Biochemist: The target is a bacterial KilA-N DNA-binding domain-containing protein, possibly just one domain of it: MNEIIKIEQIQSRIFTIRVMQVMIDNDLAELYQVEIRVLNQAVKRNITRFPENFRFQITQEEYMSVLRSQNVILETGRGKHRKYLPYVFTEQGVAMLDKEKKN

The starting antibody Fv, numbered sequentially along each chain, is: VH: EVQLQQSGAELVKPGASVKISCKASGYTFTSSYINWVKQSRGKSLEWIGYIVPYNGNTNYNQRFKGKATLTVDKSSSTAYIQLNSLTSEDSAVYYCARGSILFGLEFDYWGQGTSVTVSS VL: DIVMTQTTSSLSASLGDRVTISCRASQDIFDLLNWYQQKPDGTVKLLLYYADRLHSGVPSRFSGSGSGTDYSLTISNLEPEDIATYYCQQVFGYSATFGGGTKLEIK

The predicted pose of the binder on its target:
Amino acid sequence: MNEIIKIEQIQSRIFTIRVMQVMIDNDLAELYQVEIRVLNQAVKRNITRFPENFRFQITQEEYMSVLRSQNVILETGRGKHRKYLPYVFTEQGVAMLDKEKKN
Amino acid sequence: EVQLQQSGAELVKPGASVKISCKASGYTFTSSYINWVKQSRGKSLEWIGYIVPYNGNTNYNQRFKGKATLTVDKSSSTAYIQLNSLTSEDSAVYYCARGSILFGLEFDYWGQGTSVTVSS
Amino acid sequence: DIVMTQTTSSLSASLGDRVTISCRASQDIFDLLNWYQQKPDGTVKLLLYYADRLHSGVPSRFSGSGSGTDYSLTISNLEPEDIATYYCQQVFGYSATFGGGTKLEIK
Repeated sequence: MNEIIKIEQIQSRIFTIRVMQVMIDNDLAELYQVEIRVLNQAVKRNITRFPENFRFQITQEEYMSVLRSQNVILETGRGKHRKYLPYVFTEQGVAMLDKEKKN
Repeated sequence: EVQLQQSGAELVKPGASVKISCKASGYTFTSSYINWVKQSRGKSLEWIGYIVPYNGNTNYNQRFKGKATLTVDKSSSTAYIQLNSLTSEDSAVYYCARGSILFGLEFDYWGQGTSVTVSS
Repeated sequence: DIVMTQTTSSLSASLGDRVTISCRASQDIFDLLNWYQQKPDGTVKLLLYYADRLHSGVPSRFSGSGSGTDYSLTISNLEPEDIATYYCQQVFGYSATFGGGTKLEIK
């Protein structure tokens, strides 16, 4: 089954956090067509291959900045006081996921 | 099929500025990153930075902040580097190079290079 | 700053030889290493990425190996078109850095 990948969808999900280009874990899981829990399990099994400059947890303020850049204003409660904030993957983190996927 | 065609050689005086173009063809310009690389005569390659053509975002090597400015014109599929306040240390060949589709870590296609000579 | 060292700046070999070019990183770069070929006319091509992955269209006589801080490029069955300078590049850090290059000459 062929997947249609829209360039605008990919580029619109790349954000700048801490002067780094990143993608939020949910968006990356969607791009790979896996559930977020599958992505997280793969990282946890290989955690030593994901140093902080590959993958890190963002702050509430950083997450709110992402939501504003996507024009996501209608999320009630989830974005404002999330119990666990998402992880993001840098360019290097995505490269490591891609390398591990091919192995 | 993928090509990056750079503008021609530049001979300039100290203190001047130059702008080098890199015209892309054979692929969707906004689907990858454009990197810029400097090579002084007889020396290794130095990464200057990249630009994301889709949104204009840039990432610079700290050593080139203030020296180089990266821009794009999506309508002409062209990336640019502007070099300011030129000195003899800026004499080099400048390359543009395409990054990979996702985040552009490997430079899979390179322009032919543009020689910049700064002489008094 | 991650320093990439190619200790051998120039290497002479005969046609048909197997040559190995070394590259050492100042810290672990997690296999995020590329190899490039620069011909005498200045043309630059990607050979390998992720340390050991062959780029599309690159002859199989090129191969890469290594991990951690120590990496190498091997060219088997050396051919005349392999006369070039070879650069490694790390892409682990924010400032992608290149090795100093290894110039390959034919005896």

Where does it sit?

Structural biologist: Across helices near both ends of the target sequence and the neighbouring strands and loops, a surface mixing hydrophobic, polar and charged residues. Every structure and binding effect we discuss is computed, not measured.

Biochemist: Take heavy-chain Tyr33→Asn first. The tyrosine only grazes target Glu91.

Structural biologist: This variant scores above the start and is carried forward. Asn33 makes little contact itself, but heavy-chain Tyr50 gains a hydrogen bond to target Gln21 and heavy-chain Phe103 meets target Val22, while light-chain Tyr94 leaves target Met20. The smaller residue may let its neighbours settle.

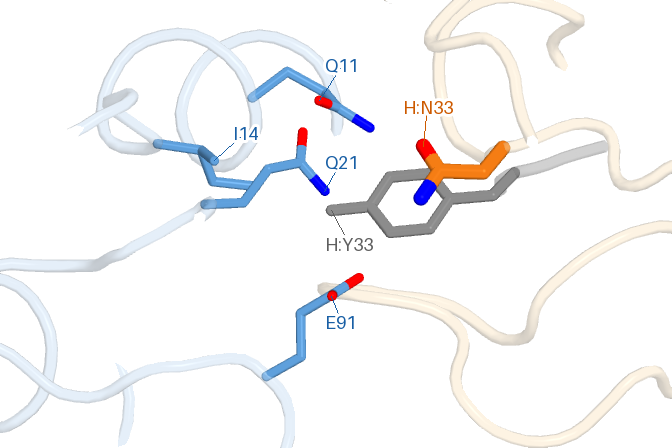
Heavy-chain Tyr33→Asn, old side chain gray and new orange, with target Gln11, Ile14, Gln21 and Glu91 in blue. Throughout, dashed lines are the polar contacts of just the one model drawn; some don't hold up in repeat predictions, and the text doesn't count them.

Biochemist: What about heavy-chain Tyr50→Leu/Phe103→Tyr? Tyr50 bonds to target Gln21, and Phe103 nestles among target Ile14, Val22, Met23, Thr90, Glu91 and Val94.

Structural biologist: The pair is predicted to weaken binding greatly, and no reliable pose emerges. Burying a hydroxyl in that largely hydrophobic pocket could be costly, as could losing the Gln21 bond.

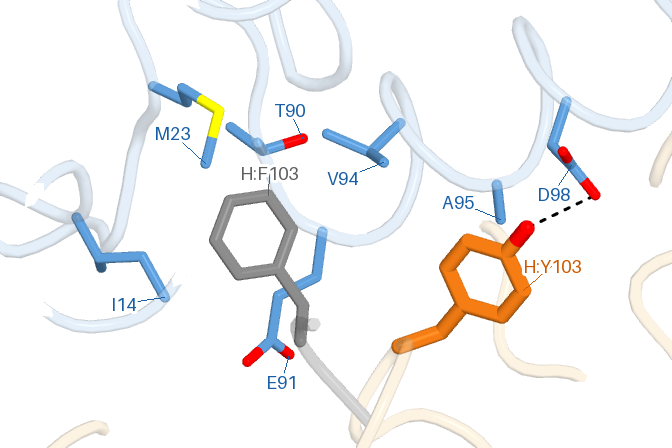
Heavy-chain Phe103→Tyr with target residues including Ile14, Met23 and Val94.

Biochemist: And heavy-chain Thr30→Asp/Asn33→Ile? The Thr30 backbone bonds to target Gln11, while Asn33 brushes target Gln21 and Glu91.

Structural biologist: It scores below the best design so far. The backbone bond survives and some packing appears elsewhere, but heavy-chain Tyr50 loses its bond to Gln21. Isoleucine may suit this polar patch poorly, though the aspartate could also contribute.

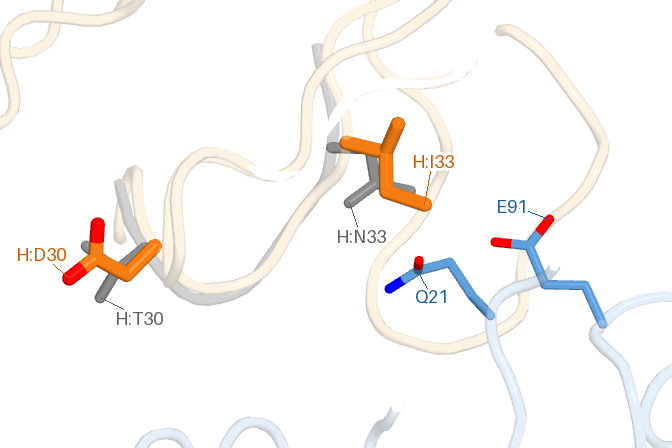
Heavy-chain Thr30→Asp/Asn33→Ile with target Gln21 and Glu91.

Biochemist: Light-chain Val91 makes a backbone hydrogen bond to target Gln92. What does Val91→Lys do?

Structural biologist: It comes out far behind in the prediction. That bond persists and light-chain Asp31 gains a salt bridge to target Lys99, but heavy-chain Thr30 and Tyr50 lose hydrogen bonds, and heavy-chain Leu105 slips off Gln92. Accommodating a long, charged residue may shift the whole interface.

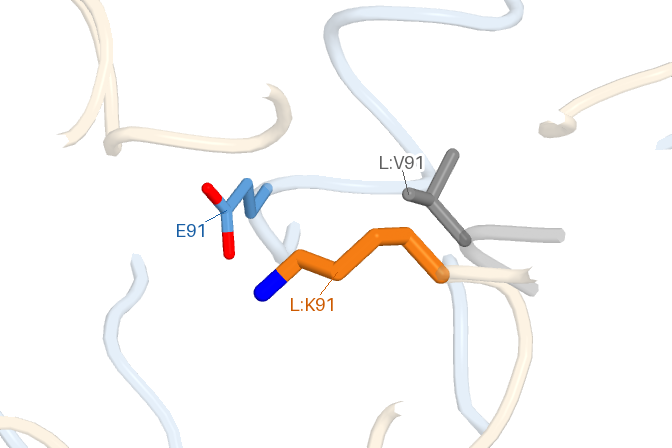
Light-chain Val91→Lys with target Glu91.

Biochemist: How does heavy-chain Tyr54→Ser fare? The ring lies against target Glu8 and Gln11.

Structural biologist: The variant is predicted to bind more weakly. Serine hydrogen-bonds to Gln11 but no longer reaches Glu8, suggesting that the new bond cannot replace the ring's coverage of this helix.

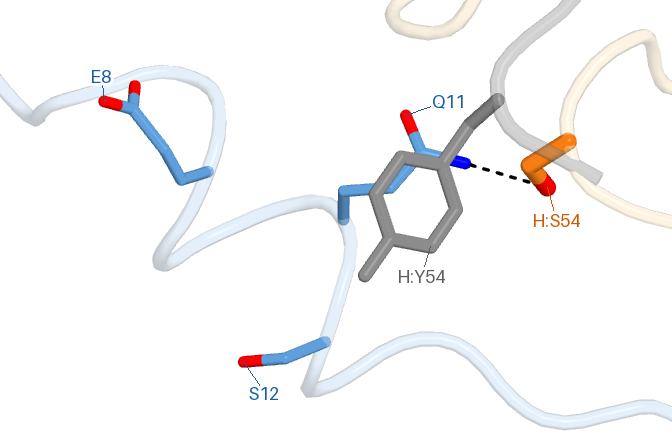
Heavy-chain Tyr54→Ser with target Glu8, Gln11 and Ser12.

Biochemist: Next is heavy-chain Asn57→Thr/light-chain Asp31→Thr. Asn57 skims target Thr16; Asp31 forms a salt bridge with target Arg49 and rests against Lys99.

Structural biologist: That scores far below the best design so far. Both threonines make only glancing contact, and light-chain Phe30 trades target Pro51 for Met96. Losing the negative charge between basic residues is a likely cause, although the mutations are not separated.

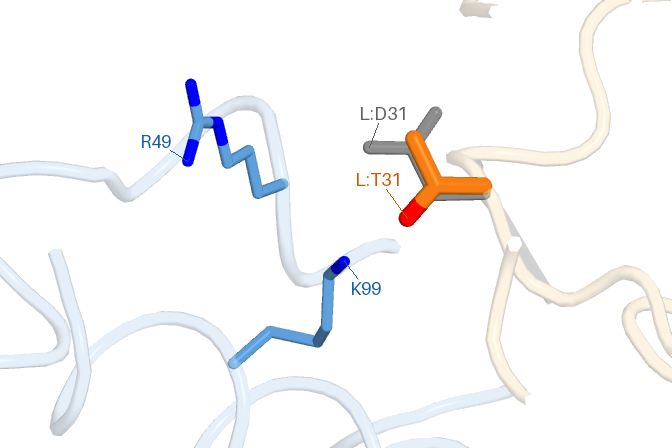
Light-chain Asp31→Thr with target Arg49 and Lys99.

Biochemist: What of heavy-chain Phe103→Trp/light-chain Phe30→Trp? Phe103 occupies the pocket by target Val94, and Phe30 covers target Arg49, Pro51 and Phe54.

Structural biologist: Predicted binding is much weaker, and the antibody cannot be placed with confidence. One or both sites may lack room for the larger ring system.

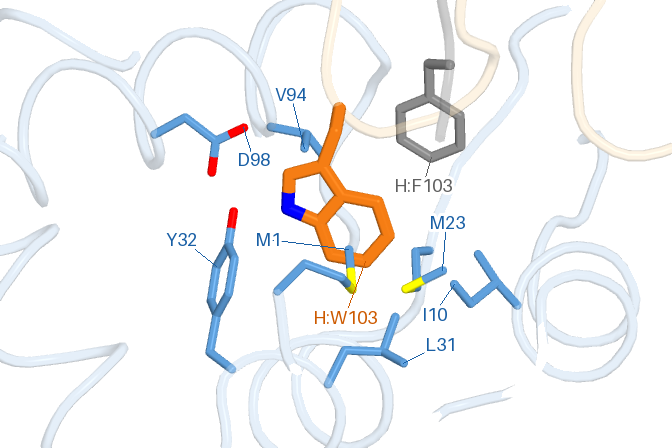
Heavy-chain Phe103→Trp, laid onto the earlier design's pose, with target residues including Ile10, Met23, Leu31 and Val94.

Biochemist: Heavy-chain Leu105 leans on target Glu91 and Gln92. What happens with Leu105→Ala?

Structural biologist: It falls far behind in the prediction, with no dependable pose. Even polar residues have nonpolar stretches of side chain, and leucine probably packs against these where alanine cannot reach.

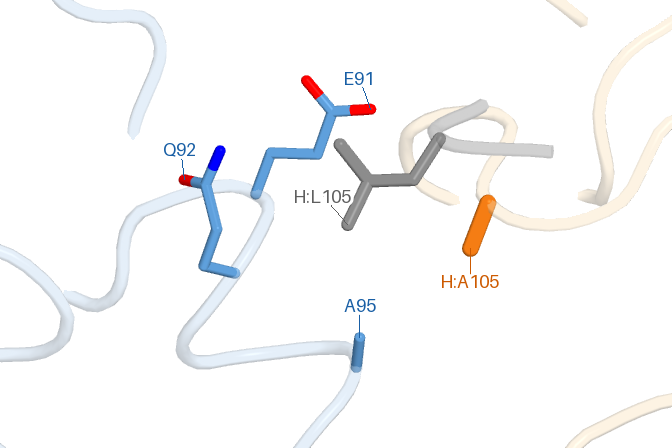
Heavy-chain Leu105→Ala with target Glu91, Gln92 and Ala95.

Biochemist: And heavy-chain Ser31→Phe/light-chain Leu32→Ile? Ser31 touches target Ile7 and has a backbone bond to Gln11; Leu32 sits against target Phe54 and Gln92.

Structural biologist: This variant scores far lower, and its placement is uncertain. Phenylalanine might crowd the target helix, or isoleucine's earlier branching might spoil the leucine's fit.

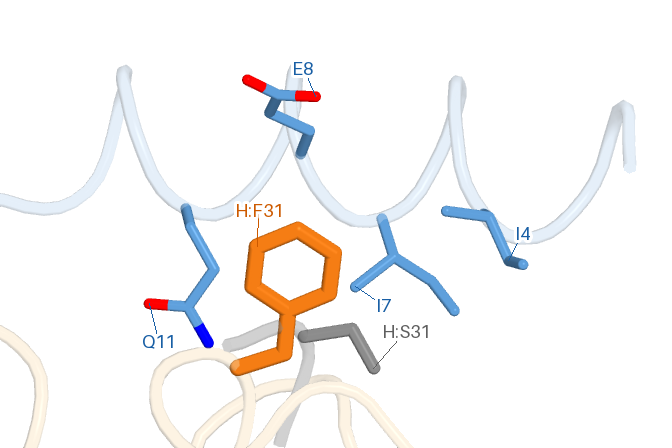
Heavy-chain Ser31→Phe with target Ile4, Ile7, Glu8 and Gln11.

Biochemist: Back at light-chain Val91, with its backbone bond to target Gln92, what about Val91→Gln?

Structural biologist: It is predicted to weaken binding sharply, leaving no trustworthy pose. Glutamine is neutral, so charge alone cannot explain both this and the lysine result. The position seems to need something compact and nonpolar.

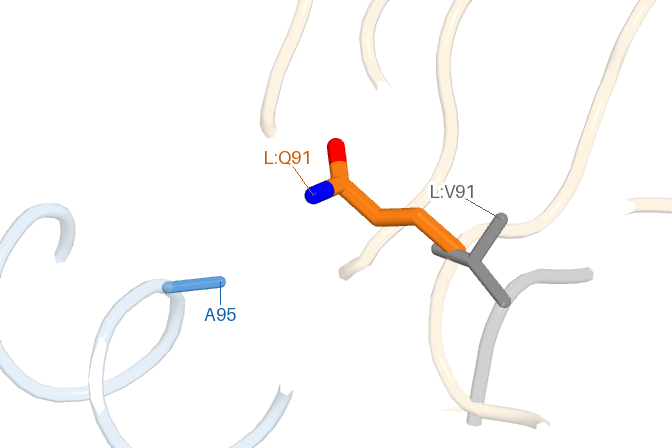
Light-chain Val91→Gln with target Ala95.

Biochemist: Next is heavy-chain Val52→Asn/light-chain Phe92→Ala. Val52 scarcely reaches target Gln11 and Gln21, and Phe92 rests on target Phe54.

Structural biologist: This variant is predicted to bind much more tightly and becomes the best design so far. Asn52 hydrogen-bonds to both glutamines. Heavy-chain Asn33 gains bonds to target Gln21 and Glu91, and heavy-chain Tyr50 to Glu91. Ala92 still touches Phe54 and adds a backbone bond to target Asn53, while light-chain Tyr50 loses its own to target Lys99. The polar network plausibly helps, but the mutations share the credit.

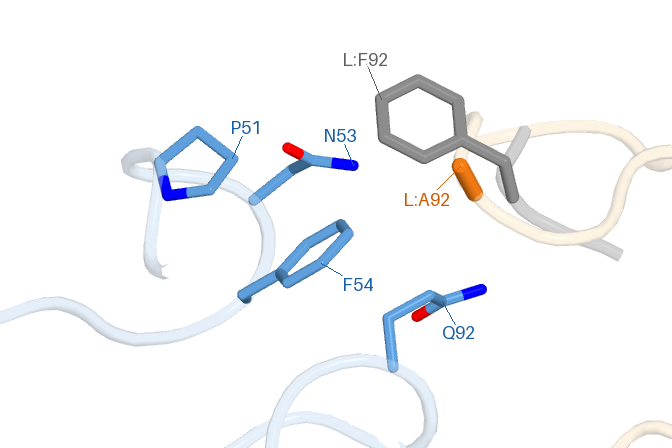
Light-chain Phe92→Ala with target Pro51, Asn53, Phe54 and Gln92.

Biochemist: How about heavy-chain Tyr50→His/light-chain Tyr50→Ser? The former tyrosine bonds to target Gln21 and Glu91; the latter lies on target Ala95 and Lys99.

Structural biologist: It scores about level, so both tyrosines stay. Histidine makes only faint contact, and serine swaps the packing for a backbone bond to Lys99. The contacts don't explain why those losses cost so little.

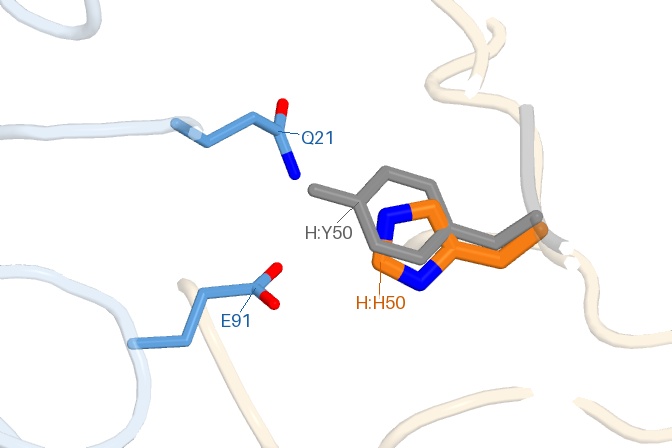
Heavy-chain Tyr50→His with target Gln21 and Glu91.

Biochemist: And light-chain Phe30→Ser/Asp31→Tyr? Phe30 now covers target Arg49, Pro51, Phe54 and Met96, and Asp31 pairs with target Arg49 and Lys99.

Structural biologist: The prediction puts it far behind. Serine merely grazes Met96, and tyrosine touches Lys99 without replacing the salt bridges. Light-chain Ala92 also loses Phe54. Lost hydrophobic cover and lost charge pairing may both matter.

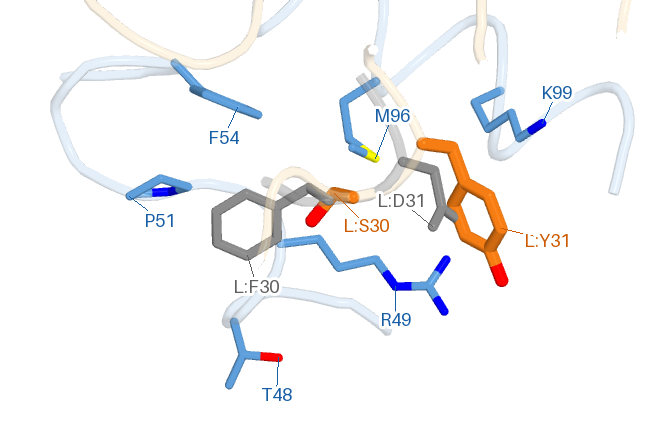
Light-chain Phe30→Ser/Asp31→Tyr with target residues including Arg49, Phe54, Met96 and Lys99.

Biochemist: What about light-chain Phe30→Val/Tyr94→Leu? Phe30 covers that same patch, and Tyr94 contacts target Met20 and Asn53.

Structural biologist: It scores below the best design so far. Valine keeps most of the patch but misses target Pro51, leucine only brushes Asn53, and heavy-chain Asn33 loses its bond to target Gln21. The smaller side chains probably cover these surfaces less fully.

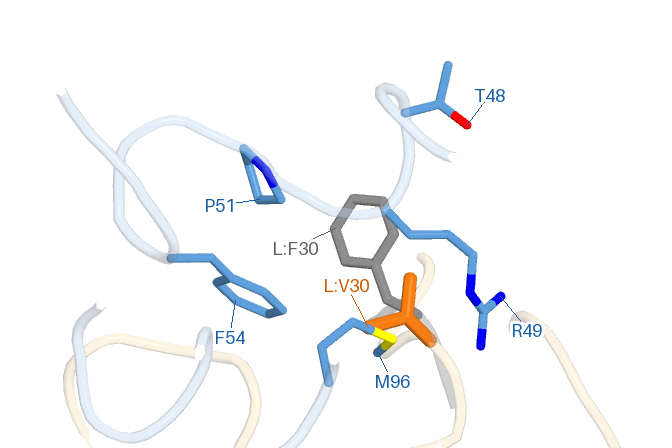
Light-chain Phe30→Val with target Thr48, Arg49, Pro51, Phe54 and Met96.

Biochemist: Consider heavy-chain Asn52→His/Tyr54→Asp. Asn52 bonds to target Gln11 and Gln21, while Tyr54 bonds to target Glu8 and lies against Gln11.

Structural biologist: Binding is predicted to be far weaker. Histidine touches Gln21 and aspartate touches Gln11, but those hydrogen bonds vanish, along with those of heavy-chain Asn33. The network apparently unravels, and Glu8 may also repel the aspartate.

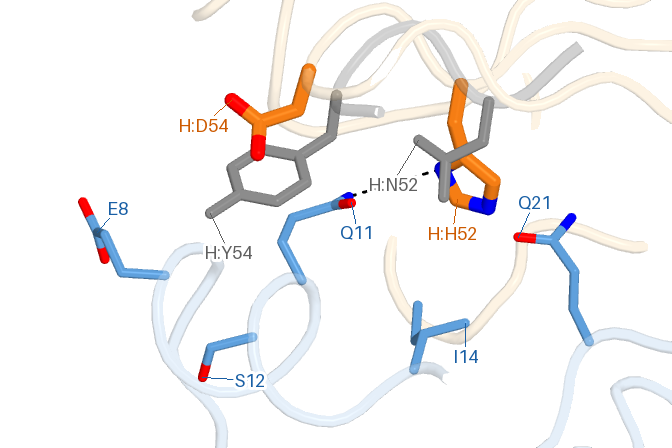
Heavy-chain Asn52→His/Tyr54→Asp with target residues including Glu8, Gln11 and Gln21.

Biochemist: And heavy-chain Tyr54→Val alone, replacing that ring on target Glu8 and Gln11?

Structural biologist: It comes out behind in the prediction. Valine keeps Gln11 but loses Glu8, while heavy-chain Asn33 and Asn52 lose bonds to target Gln21 and Gln11, respectively. As with serine, reach seems to be lacking.

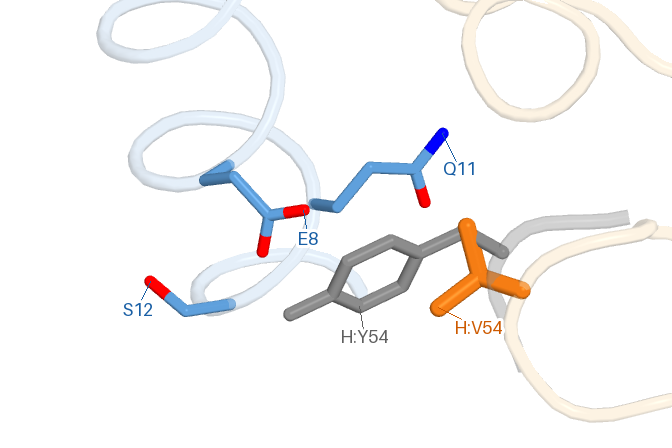
Heavy-chain Tyr54→Val with target Glu8, Gln11 and Ser12.

Biochemist: Which design is best overall?

Structural biologist: The one carrying heavy-chain Tyr33→Asn/Val52→Asn and light-chain Phe92→Ala. It scores far above the start, with moderate confidence in its modelled interface. Its sequence is: VH: EVQLQQSGAELVKPGASVKISCKASGYTFTSSNINWVKQSRGKSLEWIGYINPYNGNTNYNQRFKGKATLTVDKSSSTAYIQLNSLTSEDSAVYYCARGSILFGLEFDYWGQGTSVTVSS VL: DIVMTQTTSSLSASLGDRVTISCRASQDIFDLLNWYQQKPDGTVKLLLYYADRLHSGVPSRFSGSGSGTDYSLTISNLEPEDIATYYCQQVAGYSATFGGGTKLEIK

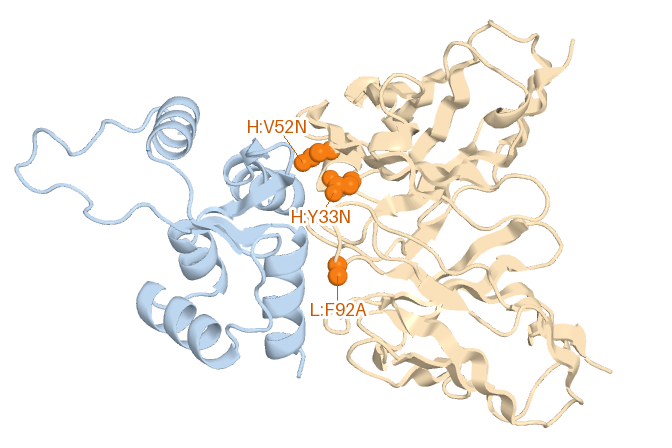
The final complex, target pale blue and binder pale orange, with side chains that differ from the start as orange spheres.

Biochemist: So what does this target want from a binder?

Structural biologist: On the heavy chain, the predictions favor small hydrogen-bonding residues, Asn33 and Asn52, facing target Gln11, Gln21 and Glu91. They also favor Tyr54 reaching target Glu8, Phe103 in the hydrophobic pocket, and Leu105 against target Glu91 and Gln92.

On the light chain, they favor aromatic Phe30 over target Pro51 and Phe54, acidic Asp31 between target Arg49 and Lys99, and compact Val91 and Ala92, whose backbones bond to the target. Tyr50 on each chain appears more negotiable, at least when replaced by heavy-chain histidine and light-chain serine together.

They argue against shortening heavy-chain Tyr54 or Leu105, or replacing light-chain Val91 with a long polar residue. Less certainly, because the evidence comes from paired mutations, they also disfavor enlarging heavy-chain Phe103, shrinking light-chain Phe30 or removing the charge of light-chain Asp31.